# Substitutions in a minibinder against a chalcone isomerase domain-containing protein

The binder covers a patch of strands and loops on a chalcone isomerase domain-containing protein from Betaproteobacteria. On this surface, consecutive alanine, isoleucine and phenylalanine residues lie alongside two arginines. All structures and outcomes described here are computed predictions, and none comes from an experiment.

Target sequence: MNKGLAVLAIALSIGMGGVAHAQPIELEGVKFEPTVQVGGQTLQLNGAGIRTRAIFKVYVAGLYVPQKSTDPNALLAQKGPRRVAIHMLRNVDAETFATSLADGLKANHTEQQLAAFKAQADALTANLKAIGEAKKGDAIFFEFTPEAGTRIVVNGQPRGNPIPGEDFFAAVLRIWLGNRPADSDLKKGMLGG

Starting binder, 80 residues: SDTEAELEEQAREVEQSFRQAVVLQEKVKRTGTRAAEDERDQFLADVADEFNPRQKRMLAAVFRDQAPELLPVFERMIAQ

Predicted complex (target, then binder):
Amino acid sequence: MNKGLAVLAIALSIGMGGVAHAQPIELEGVKFEPTVQVGGQTLQLNGAGIRTRAIFKVYVAGLYVPQKSTDPNALLAQKGPRRVAIHMLRNVDAETFATSLADGLKANHTEQQLAAFKAQADALTANLKAIGEAKKGDAIFFEFTPEAGTRIVVNGQPRGNPIPGEDFFAAVLRIWLGNRPADSDLKKGMLGG
Amino acid sequence: SDTEAELEEQAREVEQSFRQAVVLQEKVKRTGTRAAEDERDQFLADVADEFNPRQKRMLAAVFRDQAPELLPVFERMIAQ
């Protein structure tokens, strides 16, 4: 009996050593596919979570990266295409959304860093304000490719001019993954759990 | 029908926000800490950002009637 159980355990371990099945994440009726294509590259769903303010579920967000990790520093150091995929659960006017992102940048960066990317941050804020109200059901992506830079994509349509700089997209990611994240439960979800 | 459902949901949000604000205020009274006051203030600031004008008026009226010590805190957040 014990030898038979040991053999079965070994066989089960070998069978489980194959490719892990990627699973979609569904939050608040929003499905995040396990992979997406960005700039011709396949990205992996690292994780997803809910942005909550007070009692309100404001949006769900999924993080897509070339290499999954649970370490925020590893994710912030990655290069290449990346996406923060936001799906709105409530209407939020553009000014409020832009102010929230600007506050997140301020909270997670030194004055020197803020000065270094001020032009890019101002451009991102302007691009976000230009989309108008973020409506319940909107898909709003913050997307980076090395060729174009940082873009805001609303319901599949790029909005505003791309913003160059890989270091700037890392700064944008710190809004969610930094030491003073917008929502710590959302950060945990985006890190995989 | 959709408009009625929206108004009902907005009223539920006002009720939930009121109940949570009272819980946070009870914590302020029990502990007397700056941390508890900051948590209450941040909650009410977030509520003020999320609410439309009708909901702000409804919550202010409920505070005035049921929890008058919270009204000036909420009115300060609306004014921001």

In the starting model, helix 1 of the binder places E13 against target F56 and R90, and Q16 against target I55. On helix 2, binder F43 rests on target A54 and I55, while D46, D49 and E50 form salt bridges with target R53. Binder E50 also reaches target R90 and F56, and binder F51, in the following loop, touches that same phenylalanine. Each design is compared with the parent sequence, meaning the best one so far.

## E13Q

E13Q seems to diminish predicted affinity sharply. In the parent sequence, binder E13 lies against target F56 and forms a salt bridge with target R90. Glutamine has nearly the same shape but no charge, which suggests that the ion pair matters. The variant cannot be placed reliably on the target, so its contacts are unknown, and E13 stays.

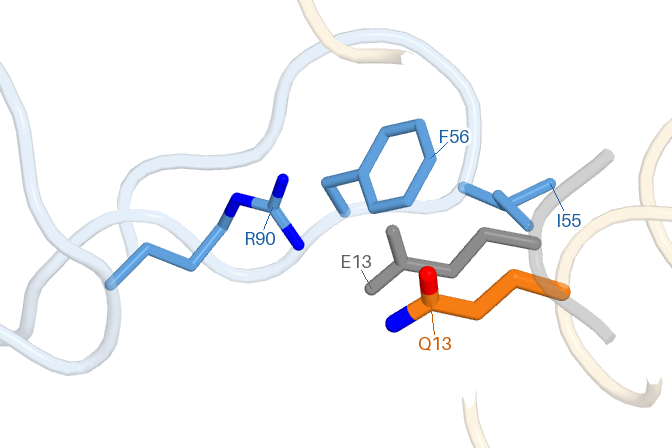
E13Q near target I55, F56 and R90, with the old side chain in gray, the new one in orange and target residues in blue. In every panel, a dashed line is a polar contact in that particular model; the text goes by what most predictions agree on, which may be fewer bonds.

## D46G

Under the D46G variant, interaction with the target is expected to be strongly disfavoured. Binder D46 sits against target R53 and pairs with its charge. Glycine removes that side chain and may also loosen helix 2, though no dependable model of the complex emerges to show what changes. The substitution is dropped.

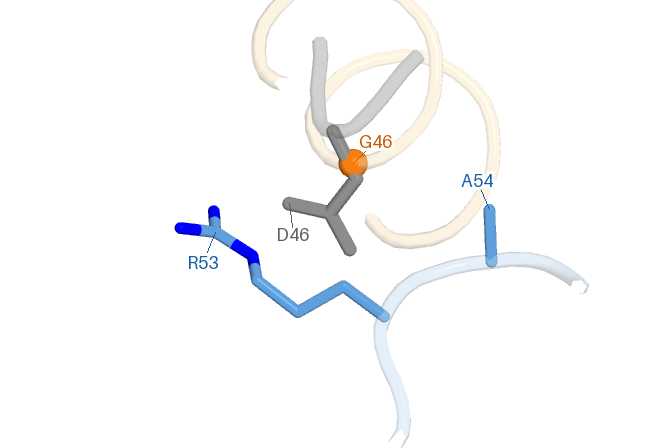
D46G beside target R53 and A54.

## E13W

If E13W is introduced into the binder, binding is predicted to weaken greatly. Tryptophan offers a broad nonpolar face but cannot replace the glutamate's salt bridge with target R90. Its bound arrangement is too uncertain to interpret, so lost charge remains an inferred cause. The parent sequence is unchanged.

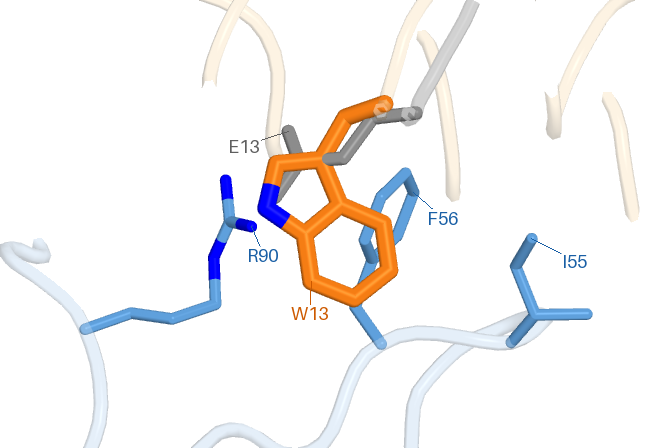
E13W with target I55, F56 and R90.

## F51M

F51M, compared with the parent sequence, is predicted to enhance affinity substantially. This binder loop position touches target F56 both before and after the substitution, and binder E13 gains a contact with target I55. Flexible methionine may fit against the target's ring more easily than a rigid phenylalanine, letting helix 1 settle as well. F51M is carried forward.

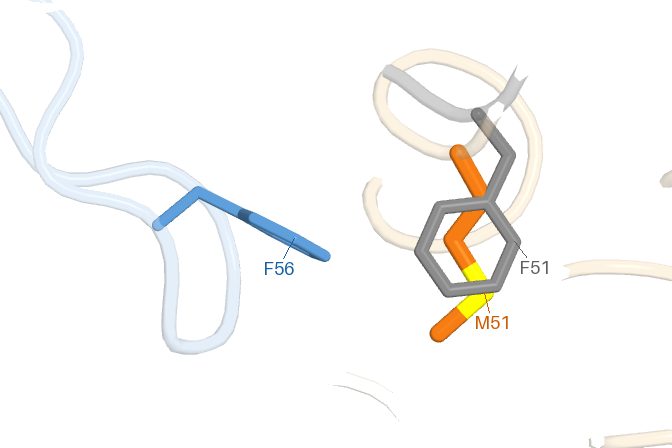
F51M next to target F56.

## E50L

For E50L, modelled binding to the target is higher. At the end of helix 2, binder E50 forms salt bridges with target R53 and R90. Leucine gives up both, yet still lies against target R53 and F56 and keeps the hydrogen bond from its own backbone to target R90. Binder D46 also gains a hydrogen bond to the backbone of target A54.

A nonpolar side chain probably suits the phenyl ring and the arginine's aliphatic stem well enough to outweigh the lost ion pairs. The parent sequence now carries F51M+E50L.

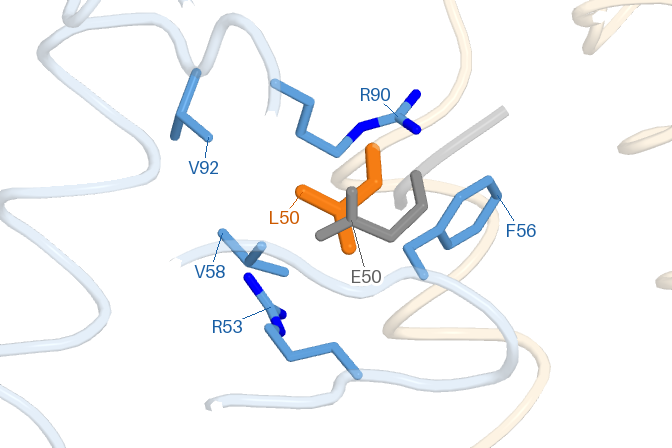
E50L among target R53, F56, V58, R90 and V92.

## E13M

E13M appears to diminish computed affinity. Methionine preserves the glutamate's contacts with target I55 and F56 but loses the salt bridge with target R90. Because the packing survives, this design points more directly to the value of the negative charge. E13 is retained.

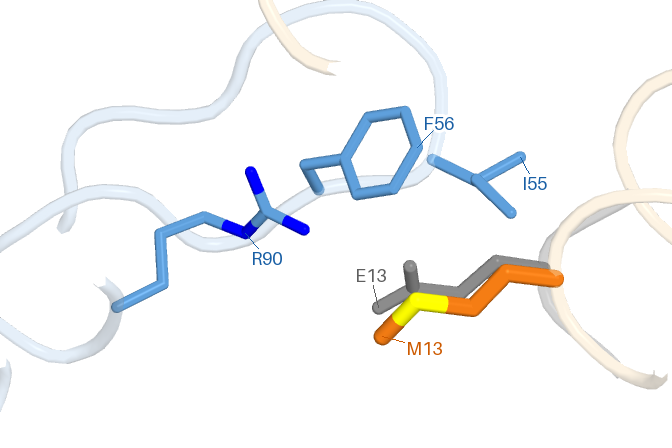
E13M alongside target I55, F56 and R90.

## S17L

With S17L, the interaction is predicted to be heavily disfavoured. Binder S17, on helix 1, only grazes target I55 and F56, whereas leucine presses against both. Binder Q20 gains contact with target I55, but binder E13 and F43 lose theirs. The larger side chain may displace its neighbours from the target loop, and it is not adopted.

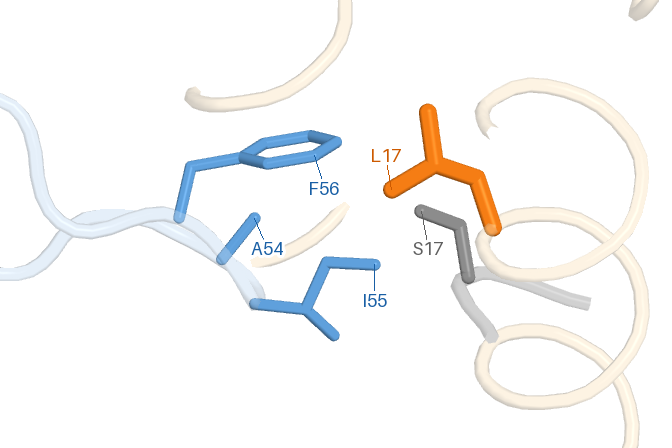
S17L facing target A54, I55 and F56.

## K56I

If the binder carries K56I, binding is expected to stay about the same. Binder position 56 is on helix 3, where neither lysine nor isoleucine makes a lasting contact with the target. That separation probably explains the tolerance, and the parent sequence keeps its lysine.

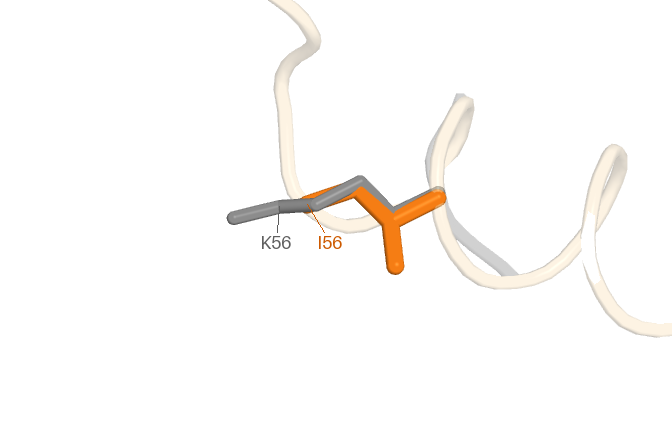
K56I on the binder, with no target residue close enough to be drawn.

## V47E

Relative to the parent sequence, V47E is predicted to reduce affinity severely. Binder V47, on helix 2, lightly brushes target A54 and F56. Glutamate makes fuller contact with both, while binder E13 loses its contact with target I55. The likely cost is stripping water from a carboxylate beside nonpolar side chains that cannot balance its charge. V47 remains.

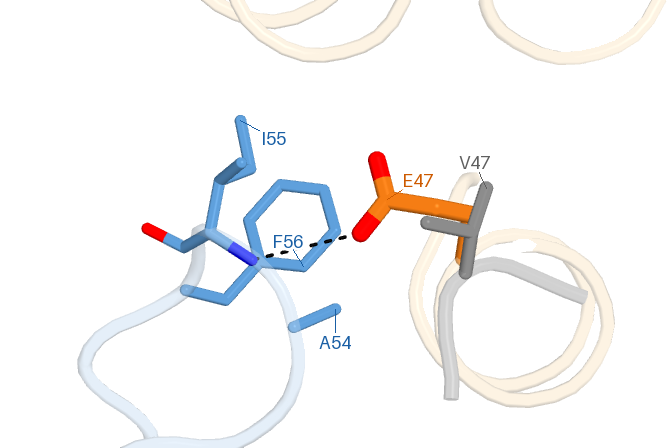
V47E near target A54, I55 and F56.

## F43M

For F43M, predicted binding is steady. Binder F43, on helix 2, covers target A54 and I55, while methionine reaches only the alanine. Binder D46 also stops packing against target A54. These losses do not show in the outcome, and the contacts alone do not explain why. F43 stays in the parent sequence.

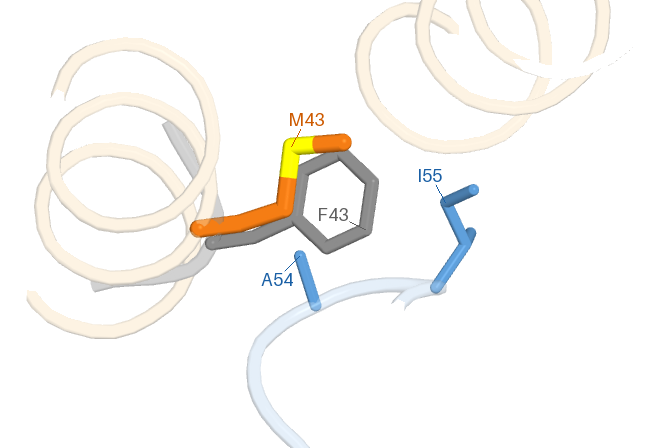
F43M beside target A54 and I55.

## L50T

L50T seems to diminish modelled affinity greatly. Threonine keeps the contact with target F56 and leans on target R90, but it loses leucine's packing against target R53 and the backbone hydrogen bond to R90. The bond from binder D46 to the backbone of target A54 also disappears. A short, polar, beta-branched residue probably fills this space poorly, and L50 is kept.

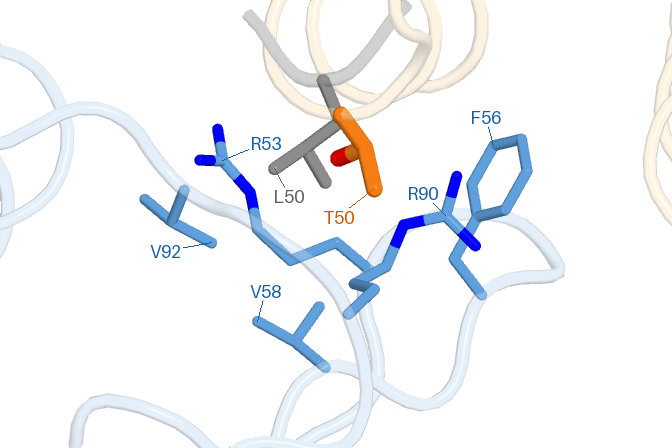
L50T with target R53, F56, V58, R90 and V92.

## Q10E

Under the Q10E variant, interaction with the target is expected to be essentially unaffected. Neither glutamine nor glutamate at this helix 1 position touches the target consistently. Extra negative charge apparently offers little without a partner in reach, and the substitution is not carried forward.

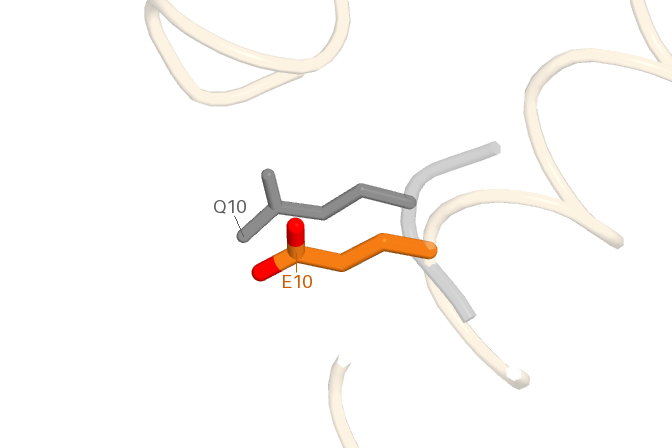
Q10E on the binder, with no target residue near enough to show.

## D46W

If D46W is introduced, binding is predicted to weaken. Tryptophan still lies against target R53 and A54, but lacks the aspartate's salt bridge to the former and hydrogen bond to the latter's backbone. Binder D49 also loses its packing and salt bridge with target R53. A new contact between binder V47 and target F56 apparently cannot compensate, so D46 stays.

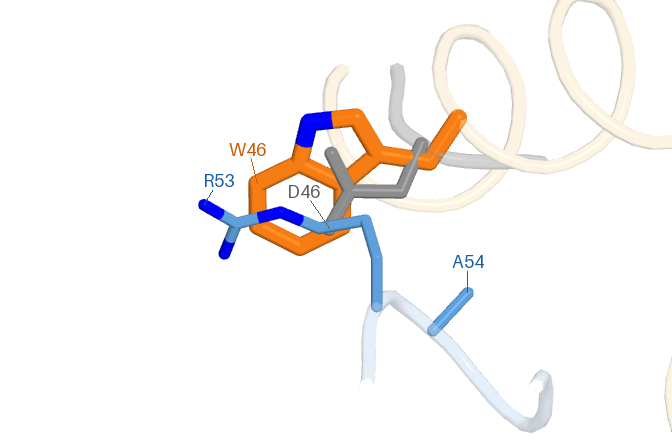
D46W next to target R53 and A54.

## E13T

E13T, compared with the parent sequence, is predicted to reduce affinity. Threonine keeps the contact with target F56 but neither reaches target I55 nor forms a salt bridge with target R90. The missing charge is shared with the other replacements at binder position 13, making it the simplest explanation. The glutamate is kept.

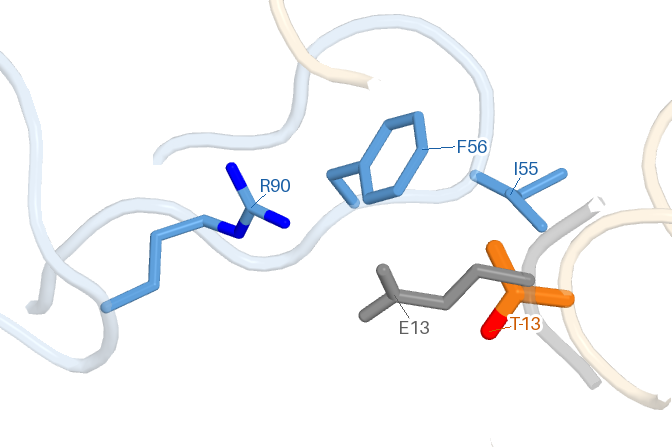
E13T near target I55, F56 and R90.

## D46Q

For D46Q, computed binding to the target is lower. Glutamine maintains the packing against target R53 and A54, and even the hydrogen bond to the alanine's backbone. Only the salt bridge with target R53 is lost, which suggests that the charge itself contributes. The parent sequence is unchanged.

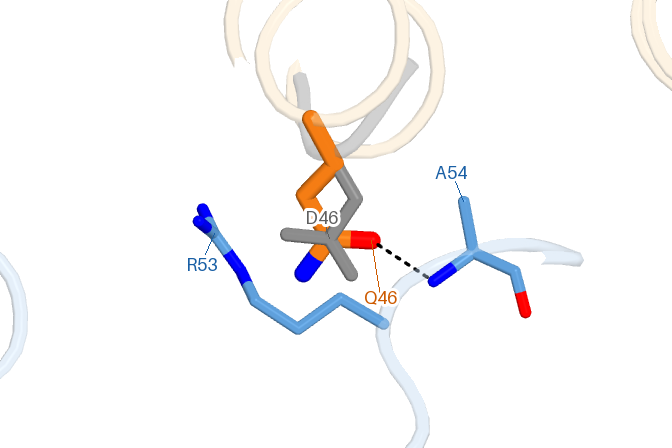
D46Q alongside target R53 and A54.

## L50W

L50W appears to diminish predicted affinity sharply. Tryptophan keeps leucine's contacts and extends to target V58, V92, T96 and S100. However, binder D49 loses its packing and salt bridge with target R53, and binder D46 loses its hydrogen bond to target A54. The bulky ring may cover more surface at the expense of how helix 2 sits, and it is not adopted.

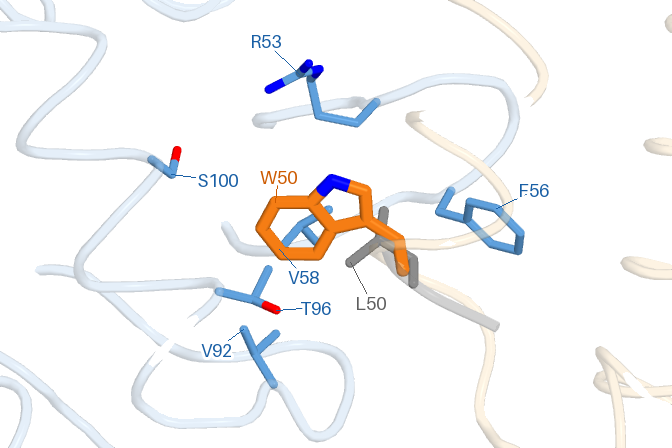
L50W among target R53, F56, V58, V92, T96 and S100.

## F51M+E50L and the target's preferences

The best design in the series carries F51M+E50L and is predicted to bind far better than the starting binder.

Its sequence: SDTEAELEEQAREVEQSFRQAVVLQEKVKRTGTRAAEDERDQFLADVADLMNPRQKRMLAAVFRDQAPELLPVFERMIAQ

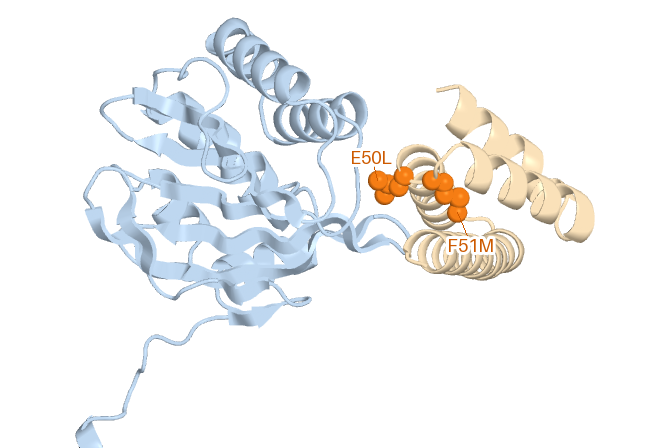
The whole complex, with the target in pale blue, the binder in pale orange and the F51M+E50L side chains as orange spheres.

The predictions favour a binder that covers target A54, I55 and F56 with well-fitted side chains and meets the two arginines with acids. Binder E13 pairs with target R90 and binder D46 with target R53, and every neutral replacement tried at either position fares worse. Binder D49 also pairs with target R53 and touches target T96, while binder Q16 rests on target I55, though neither position is varied.

Next to target F56, the models prefer medium-sized nonpolar residues: leucine at binder position 50 and methionine at 51. Binder position 43 accepts phenylalanine or methionine, and the substitutions at 10 and 56, outside the interface, make little difference.

The predictions argue against a bulky residue at binder position 17, an acid at 47, and either a short polar residue or a very large aromatic one at 50. On this surface, added contact is unlikely to help when it disturbs the neighbouring interactions.